# Designing a minibinder against flagellar FliJ

The target was the flagellar protein FliJ from Photobacterium.

Target sequence: MRRLAVLKTWQLQQQGKFDDLKQSQGQLQQQYQAHQQRLALLEDLPAQYALASGHQTSAMMLKGIGRFRHQVDNLTRLQRQEMALTEVEMRSLNQRLVDQHRQVKMGETVVAKREAVMQQRRDKQEQKMLDELAMQRFVRGR

Starting binder: MNRILEQLIEIVRDITPDLLEDLARSGGEDLPPVLGFIAFPIRFVRRFRALVEESEERERRNRNQ

Folding the sequences together gives this model.
Amino acid sequence: MRRLAVLKTWQLQQQGKFDDLKQSQGQLQQQYQAHQQRLALLEDLPAQYALASGHQTSAMMLKGIGRFRHQVDNLTRLQRQEMALTEVEMRSLNQRLVDQHRQVKMGETVVAKREAVMQQRRDKQEQKMLDELAMQRFVRGR
Amino acid sequence: MNRILEQLIEIVRDITPDLLEDLARSGGEDLPPVLGFIAFPIRFVRRFRALVEESEERERRNRNQ
């Protein structure tokens, strides 16, 4: 009984670790999607300017467009860096999830086998007790 | 605050006076296109902020699950 309880506690801890990793995976996936949305907006800047500027362009507007675009290009690179870092974290986390899933499945198998052995022992002990009670009644009644 | 959003706000804040100064030196002939051009960075920053706020709101909802 004590060894089965220790195994069950260990298995619950492995399940808890897996659940924590899954929550982290969901959070990283949302961060990655947010990075993708922000990057798409930054990368669409030239098309947005073409729509906003129309057909009339002056040397002053070209100067201003150039300054804004150059500064935003630096931010676009920073956003790409953040997205690349999130991709690395997601790959690492996915590997940890695969490894932890194997631990959970192994633990489920070990616990199930141990429970089956313990149940078989209880059934055998119960049958022995019933056999002994039946013998007692046979001796007393006849 | 989102770091890229902060820098976008600073860029718009830094560029706007320069564009208005350039317009004043030109005598104002380009005023309607320049006003549209000045408004664009502001609208762009608002769109970027909306994305940041939406992602932050989704993160808050997920913590409550």

All structures and binding outcomes were predicted from computer models, not measured.

## I4L/L23D

Binder Ile4, in the first helix, lay against target Leu75, Leu78 and Gln79, while Leu23 grazed target Met60. With I4L/L23D, affinity was predicted to fall. No reliable binding pose emerged. Leucine's different branching may have fitted poorly, or aspartate may have been unwelcome beside nonpolar methionine.

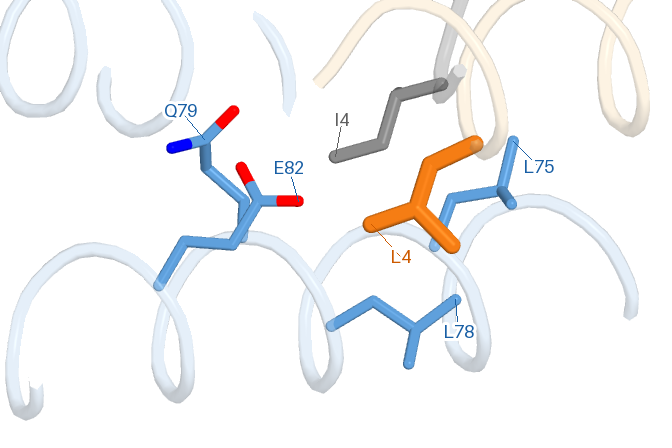
I4L overlaid on the earlier pose, with the old side chain gray, the new one orange, and target Leu75, Leu78, Gln79 and Glu82 blue. Dashes in these pictures mark polar contacts in a single prediction; the text goes by what most predictions agree on, which may be fewer bonds.

## I11L/D22S/F40D

Binder Ile11 touched target Phe68, Gln71 and Leu75, Asp22 met target Met60, and second-helix Phe40 covered target Leu45, Gln48 and Tyr49. The mutant was predicted to underperform the working design badly. Its placement was uncertain, plausibly because aspartate put a charge where a ring had covered largely hydrophobic surface.

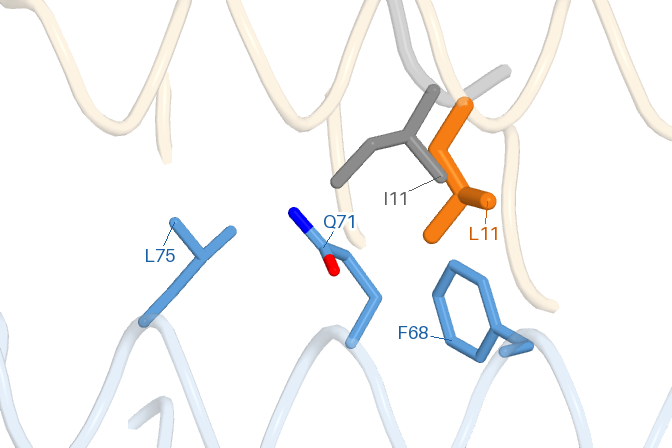
I11L beside target Phe68, Gln71 and Leu75.

## E10Q/D30E

Binder Glu10 had no stable target contact, and loop residue Asp30 only brushed target Met60. Predicted binding was tighter, and E10Q/D30E became the working design. Gln10 still lacked a steady partner, but Glu30 hydrogen-bonded to target Ser58 and rested on Met60. Its extra methylene probably supplied the reach, although neither mutation was tested alone.

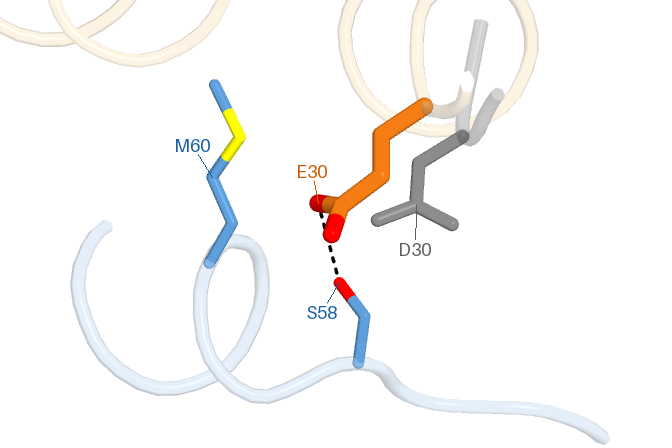
D30E with target Ser58 and Met60.

## E30Y/F40V

This mutant replaced binder Glu30, which held target Ser58 and Met60, and Phe40, which covered target Leu45, Gln48 and Tyr49. The pair was predicted to be detrimental. Tyr30 made no lasting contact, Val40 kept only target Tyr49, and binder Phe44 lost target Phe68. Both the missing hydrogen bond and valine's smaller surface could have contributed.

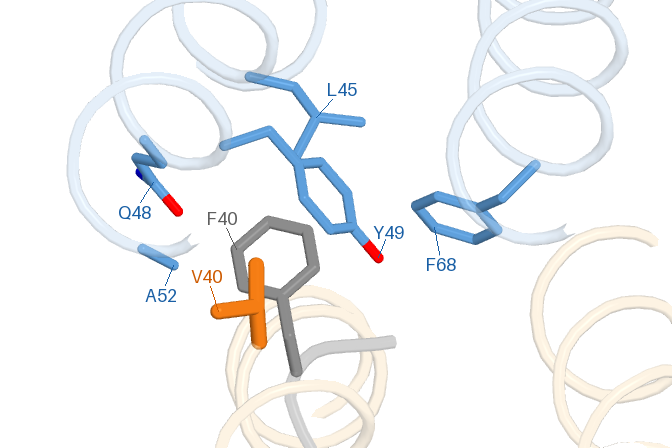
F40V near target Leu45, Gln48 and Tyr49.

## I11Y/R43V

Binder Ile11 sat among target Phe68, Gln71 and Leu75, whereas binder Arg43 had no consistent partner. The mutant ended up binding far worse in the prediction, without a dependable pose. Tyrosine may have been too bulky for isoleucine's niche.

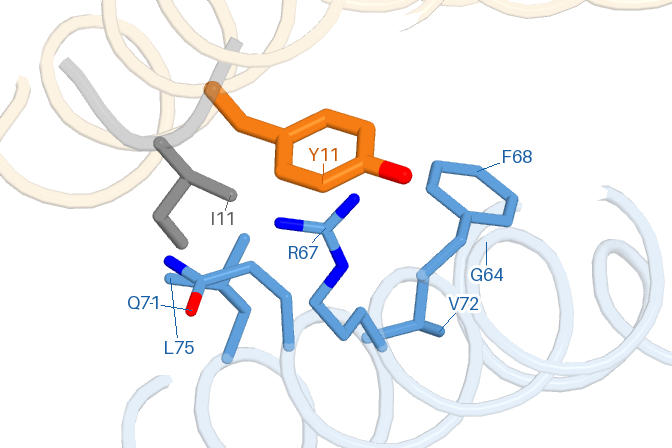
I11Y among target Phe68, Gln71, Val72 and Leu75.

## V45A/R47Q/R58Q

In the binder's second helix, Val45 had no steady target contact, Arg47 hydrogen-bonded to target Gln48, and Arg58 skimmed target Gln30 and Gln37. With these mutations, affinity was expected to drop sharply. No trustworthy pose remained to explain why. Alanine may have weakened the binder's own packing, or the arginines' charge may have mattered.

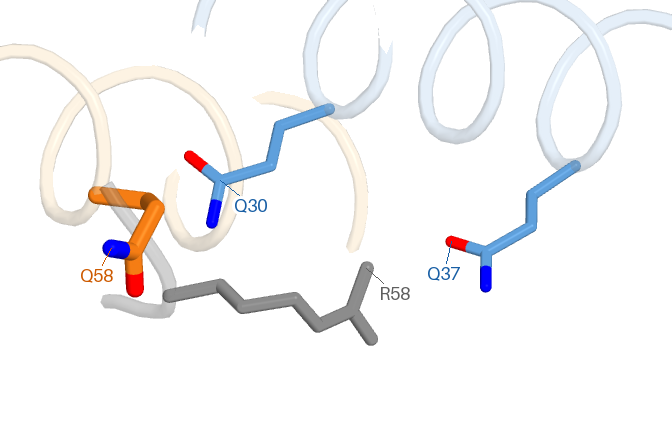
R58Q beside target Gln30 and Gln37.

## L23V/F48E

Binder Leu23 now rested on target Met60, and Phe48 lay against target Arg38, Leu41 and Leu42. In the models, the mutant fell far short of the working design and could not be placed reliably. Although glutamate can pair with arginine, burying its charge against the leucines was probably costly.

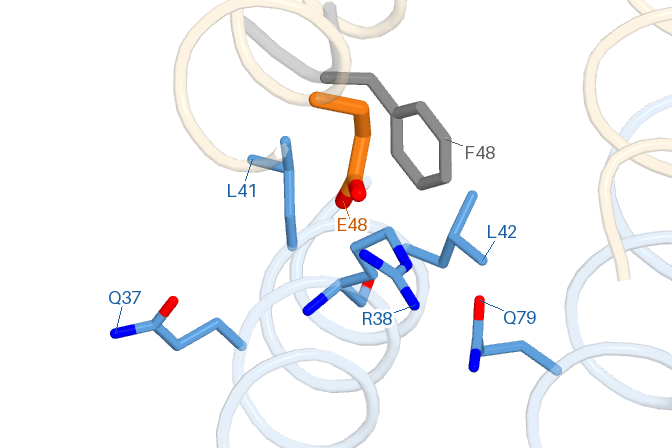
F48E overlaid on the earlier pose, near target Arg38, Leu41 and Leu42.

## Q7V/F40Y

Binder Gln7 touched target Leu75, and Phe40 met target Leu45, Gln48 and Tyr49. Computed binding was far looser, with no convincing pose. Tyrosine adds only a hydroxyl, but that group may have lacked room or a partner. Valine, a poor helix former, could also have unsettled the first helix.

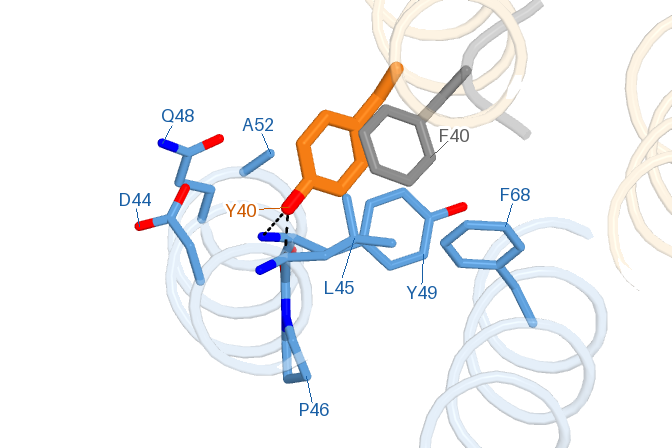
F40Y with target Leu45, Gln48, Tyr49 and Ala52.

## L8H/F40W

Binder Leu8 leaned on target Leu75, while Phe40 occupied the patch around target Tyr49. L8H/F40W was predicted to be highly detrimental. The complex could not be modelled with confidence. Histidine may have been too polar for its site, or tryptophan too large.

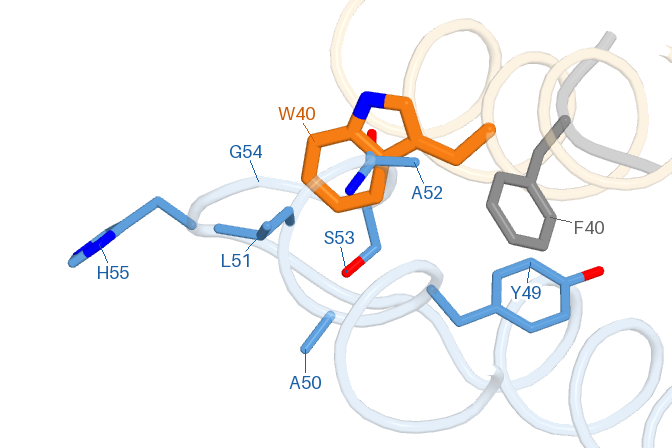
F40W overlaid on the earlier pose, near target Tyr49, Ala52 and His55.

## P41M/R47Q/R58Q

Binder Pro41, within the second helix, touched target Phe68, Arg47 bonded to target Gln48, and Arg58 grazed target Gln30 and Gln37. This mutant ended up with far better predicted binding and became the working design.

Met41 kept the contact with target Phe68, which binder Leu8 and Phe37 now also reached. Gln47 bonded to target Gln48 and touched Leu41, while Gln58 settled against target Gln30. Replacing proline, which lacks a backbone hydrogen-bond donor, may have regularized the helix and improved packing. The same glutamines had fared poorly alongside V45A, which pointed toward P41M without isolating its effect.

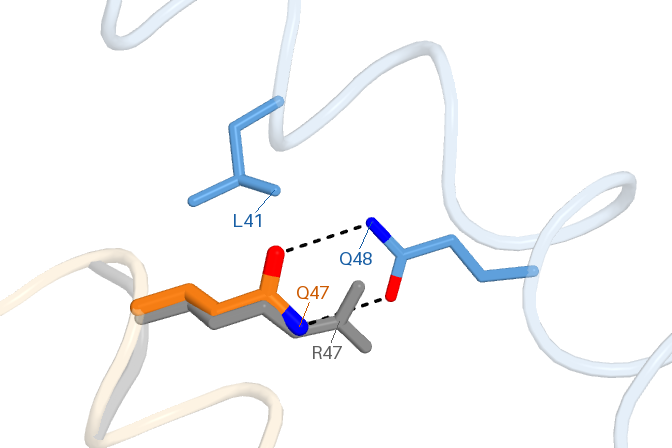
R47Q beside target Leu41 and Gln48.

## P33W/Q47A/F48I

Binder Pro33 touched target Met61, Gln47 engaged target Leu41 and Gln48, and Phe48 covered target Arg38, Leu41 and Leu42. With these replacements, affinity was predicted to fall steeply. Trp33 added target Ser53 and His55, but Ala47 lost the hydrogen bond and Ile48 lost target Arg38. Binder Asp22 also lost its salt bridge to target Lys63. Such losses apparently outweighed the added surface.

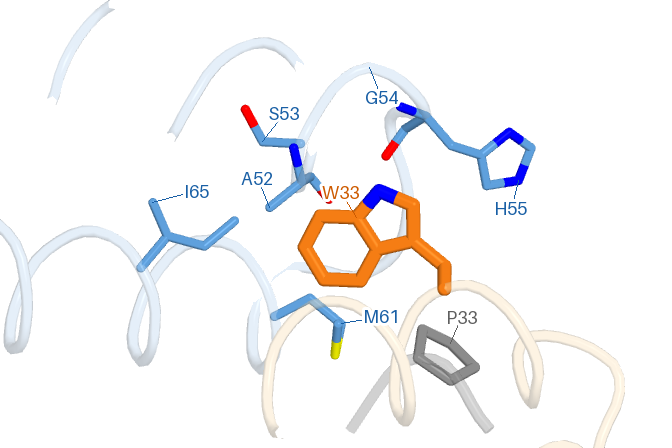
P33W near target Ser53, His55 and Met61.

## Q7L/E29D/Q47R

Binder Gln7 touched target Leu75, loop residue Glu29 had no steady partner, and Gln47 engaged target Leu41 and Gln48. The mutant was predicted to perform like the working design, which was retained. Leu7 and Arg47 preserved their predecessors' contacts, probably explaining the tolerance, although binder Glu30 now touched target Ser58 without a hydrogen bond.

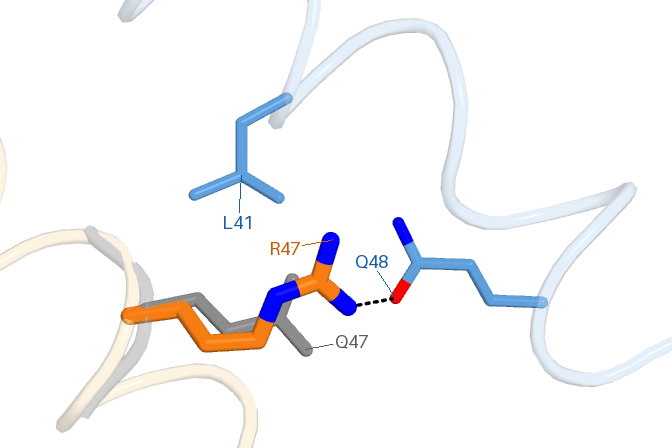
Q47R with target Leu41 and Gln48.

## L23Y/Q47K/E59K

Binder Leu23 met target Met60, Gln47 held target Leu41 and Gln48, and Glu59 brushed target Gln31. Modelled binding was on par with the working design, so nothing was carried forward. Tyr23 kept its contact, Lys47 kept only target Leu41, and Lys59 had no stable partner. Binder Glu29 took over target Ser58 and Met60 from Glu30, suggesting an adaptable loop.

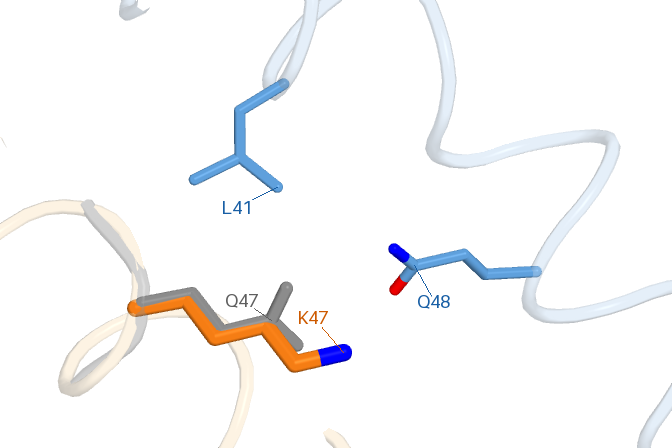
Q47K near target Leu41 and Gln48.

## D18E/Q58S

Binder Asp18, in the first helix, formed a salt bridge with target Arg67, and Gln58 rested on target Gln30. D18E/Q58S was predicted to be neutral and was not kept. Glu18 preserved the bridge, while Ser58 scarcely reached Gln30, suggesting that this peripheral contact contributed little.

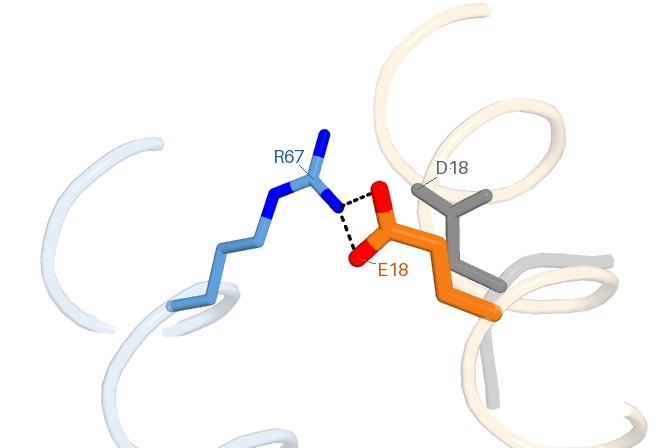
D18E beside target Arg67.

## M41D/F44L/F48D

Binder Met41 touched target Phe68, Phe44 spanned target Leu41, Leu42, Leu45, Gln48 and Phe68, and Phe48 covered target Arg38, Leu41 and Leu42. The mutant ended up with far worse computed binding and no credible pose. Two carboxylates and a smaller side chain probably disrupted the interface's hydrophobic center.

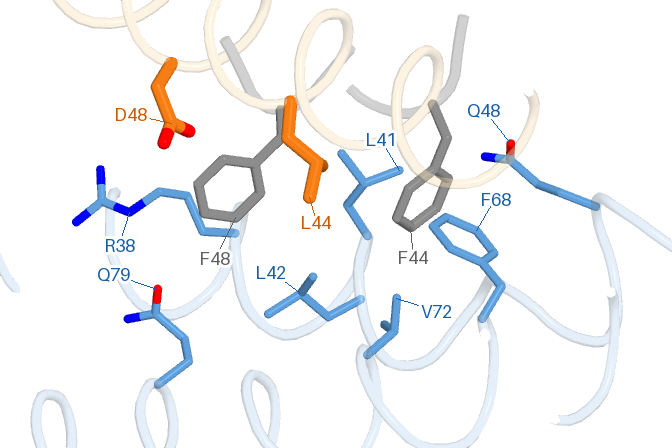
F44L/F48D overlaid on the earlier pose, near target Arg38, Leu41, Leu42 and Phe68.

## I15Y/F48E

Binder Ile15 lay against target Arg67 and Phe68, and Phe48 against target Arg38, Leu41 and Leu42. With I15Y/F48E, affinity was expected to fall greatly. No reliable pose emerged. Charge at binder position 48 was again a plausible cause, though tyrosine may also have crowded its site.

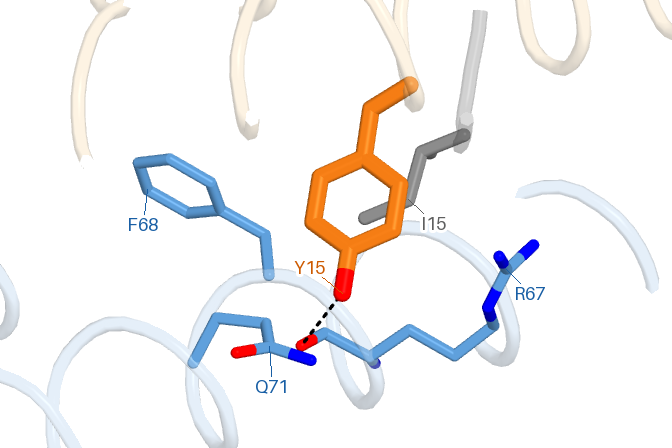
I15Y beside target Arg67, Phe68 and Gln71.

## The resulting design

The best design carried E10Q/D30E/P41M/R47Q/R58Q and was predicted to bind far better than the starting binder.

Final sequence: MNRILEQLIQIVRDITPDLLEDLARSGGEELPPVLGFIAFMIRFVRQFRALVEESEEQERRNRNQ

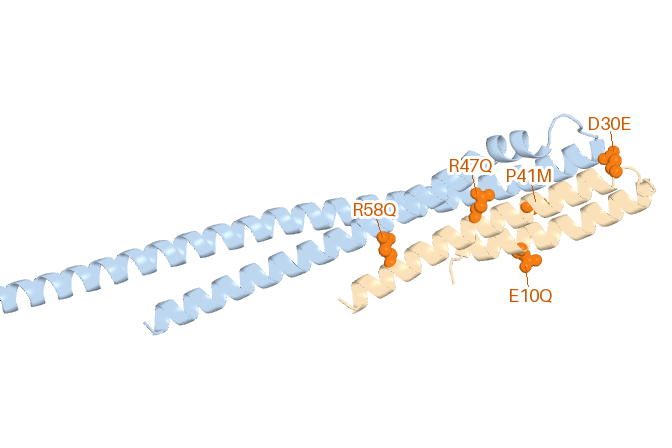
The final complex, with the target pale blue, the binder pale orange and the mutated side chains as orange spheres.

## What FliJ wants from a binder

The predictions favored two helices presenting a continuous hydrophobic face. On the first, aliphatic Ile4, Leu8, Ile11 and Ile15 covered the target surface around Phe68, Leu75 and Leu78. On the second, Phe37, Phe40, Met41, Phe44, Phe48 and Leu51 covered target Leu41, Leu42, Leu45, Tyr49 and Phe68, with methionine apparently preferable to proline at binder position 41.

Around that face, the favored designs placed an acidic binder residue at position 18 opposite target Arg67, and a loop glutamate near target Ser58 and Met60. The rim appeared permissive, with binder position 47 accepting glutamine, arginine or lysine, and position 58 glutamine or serine.

The predictions disfavored mutants with acidic residues at binder positions 40, 41 or 48, tyrosine at 11 or 15, or any tested replacement of Phe40 or Phe48. Because mutations always came in groups, these individual preferences remained inferences.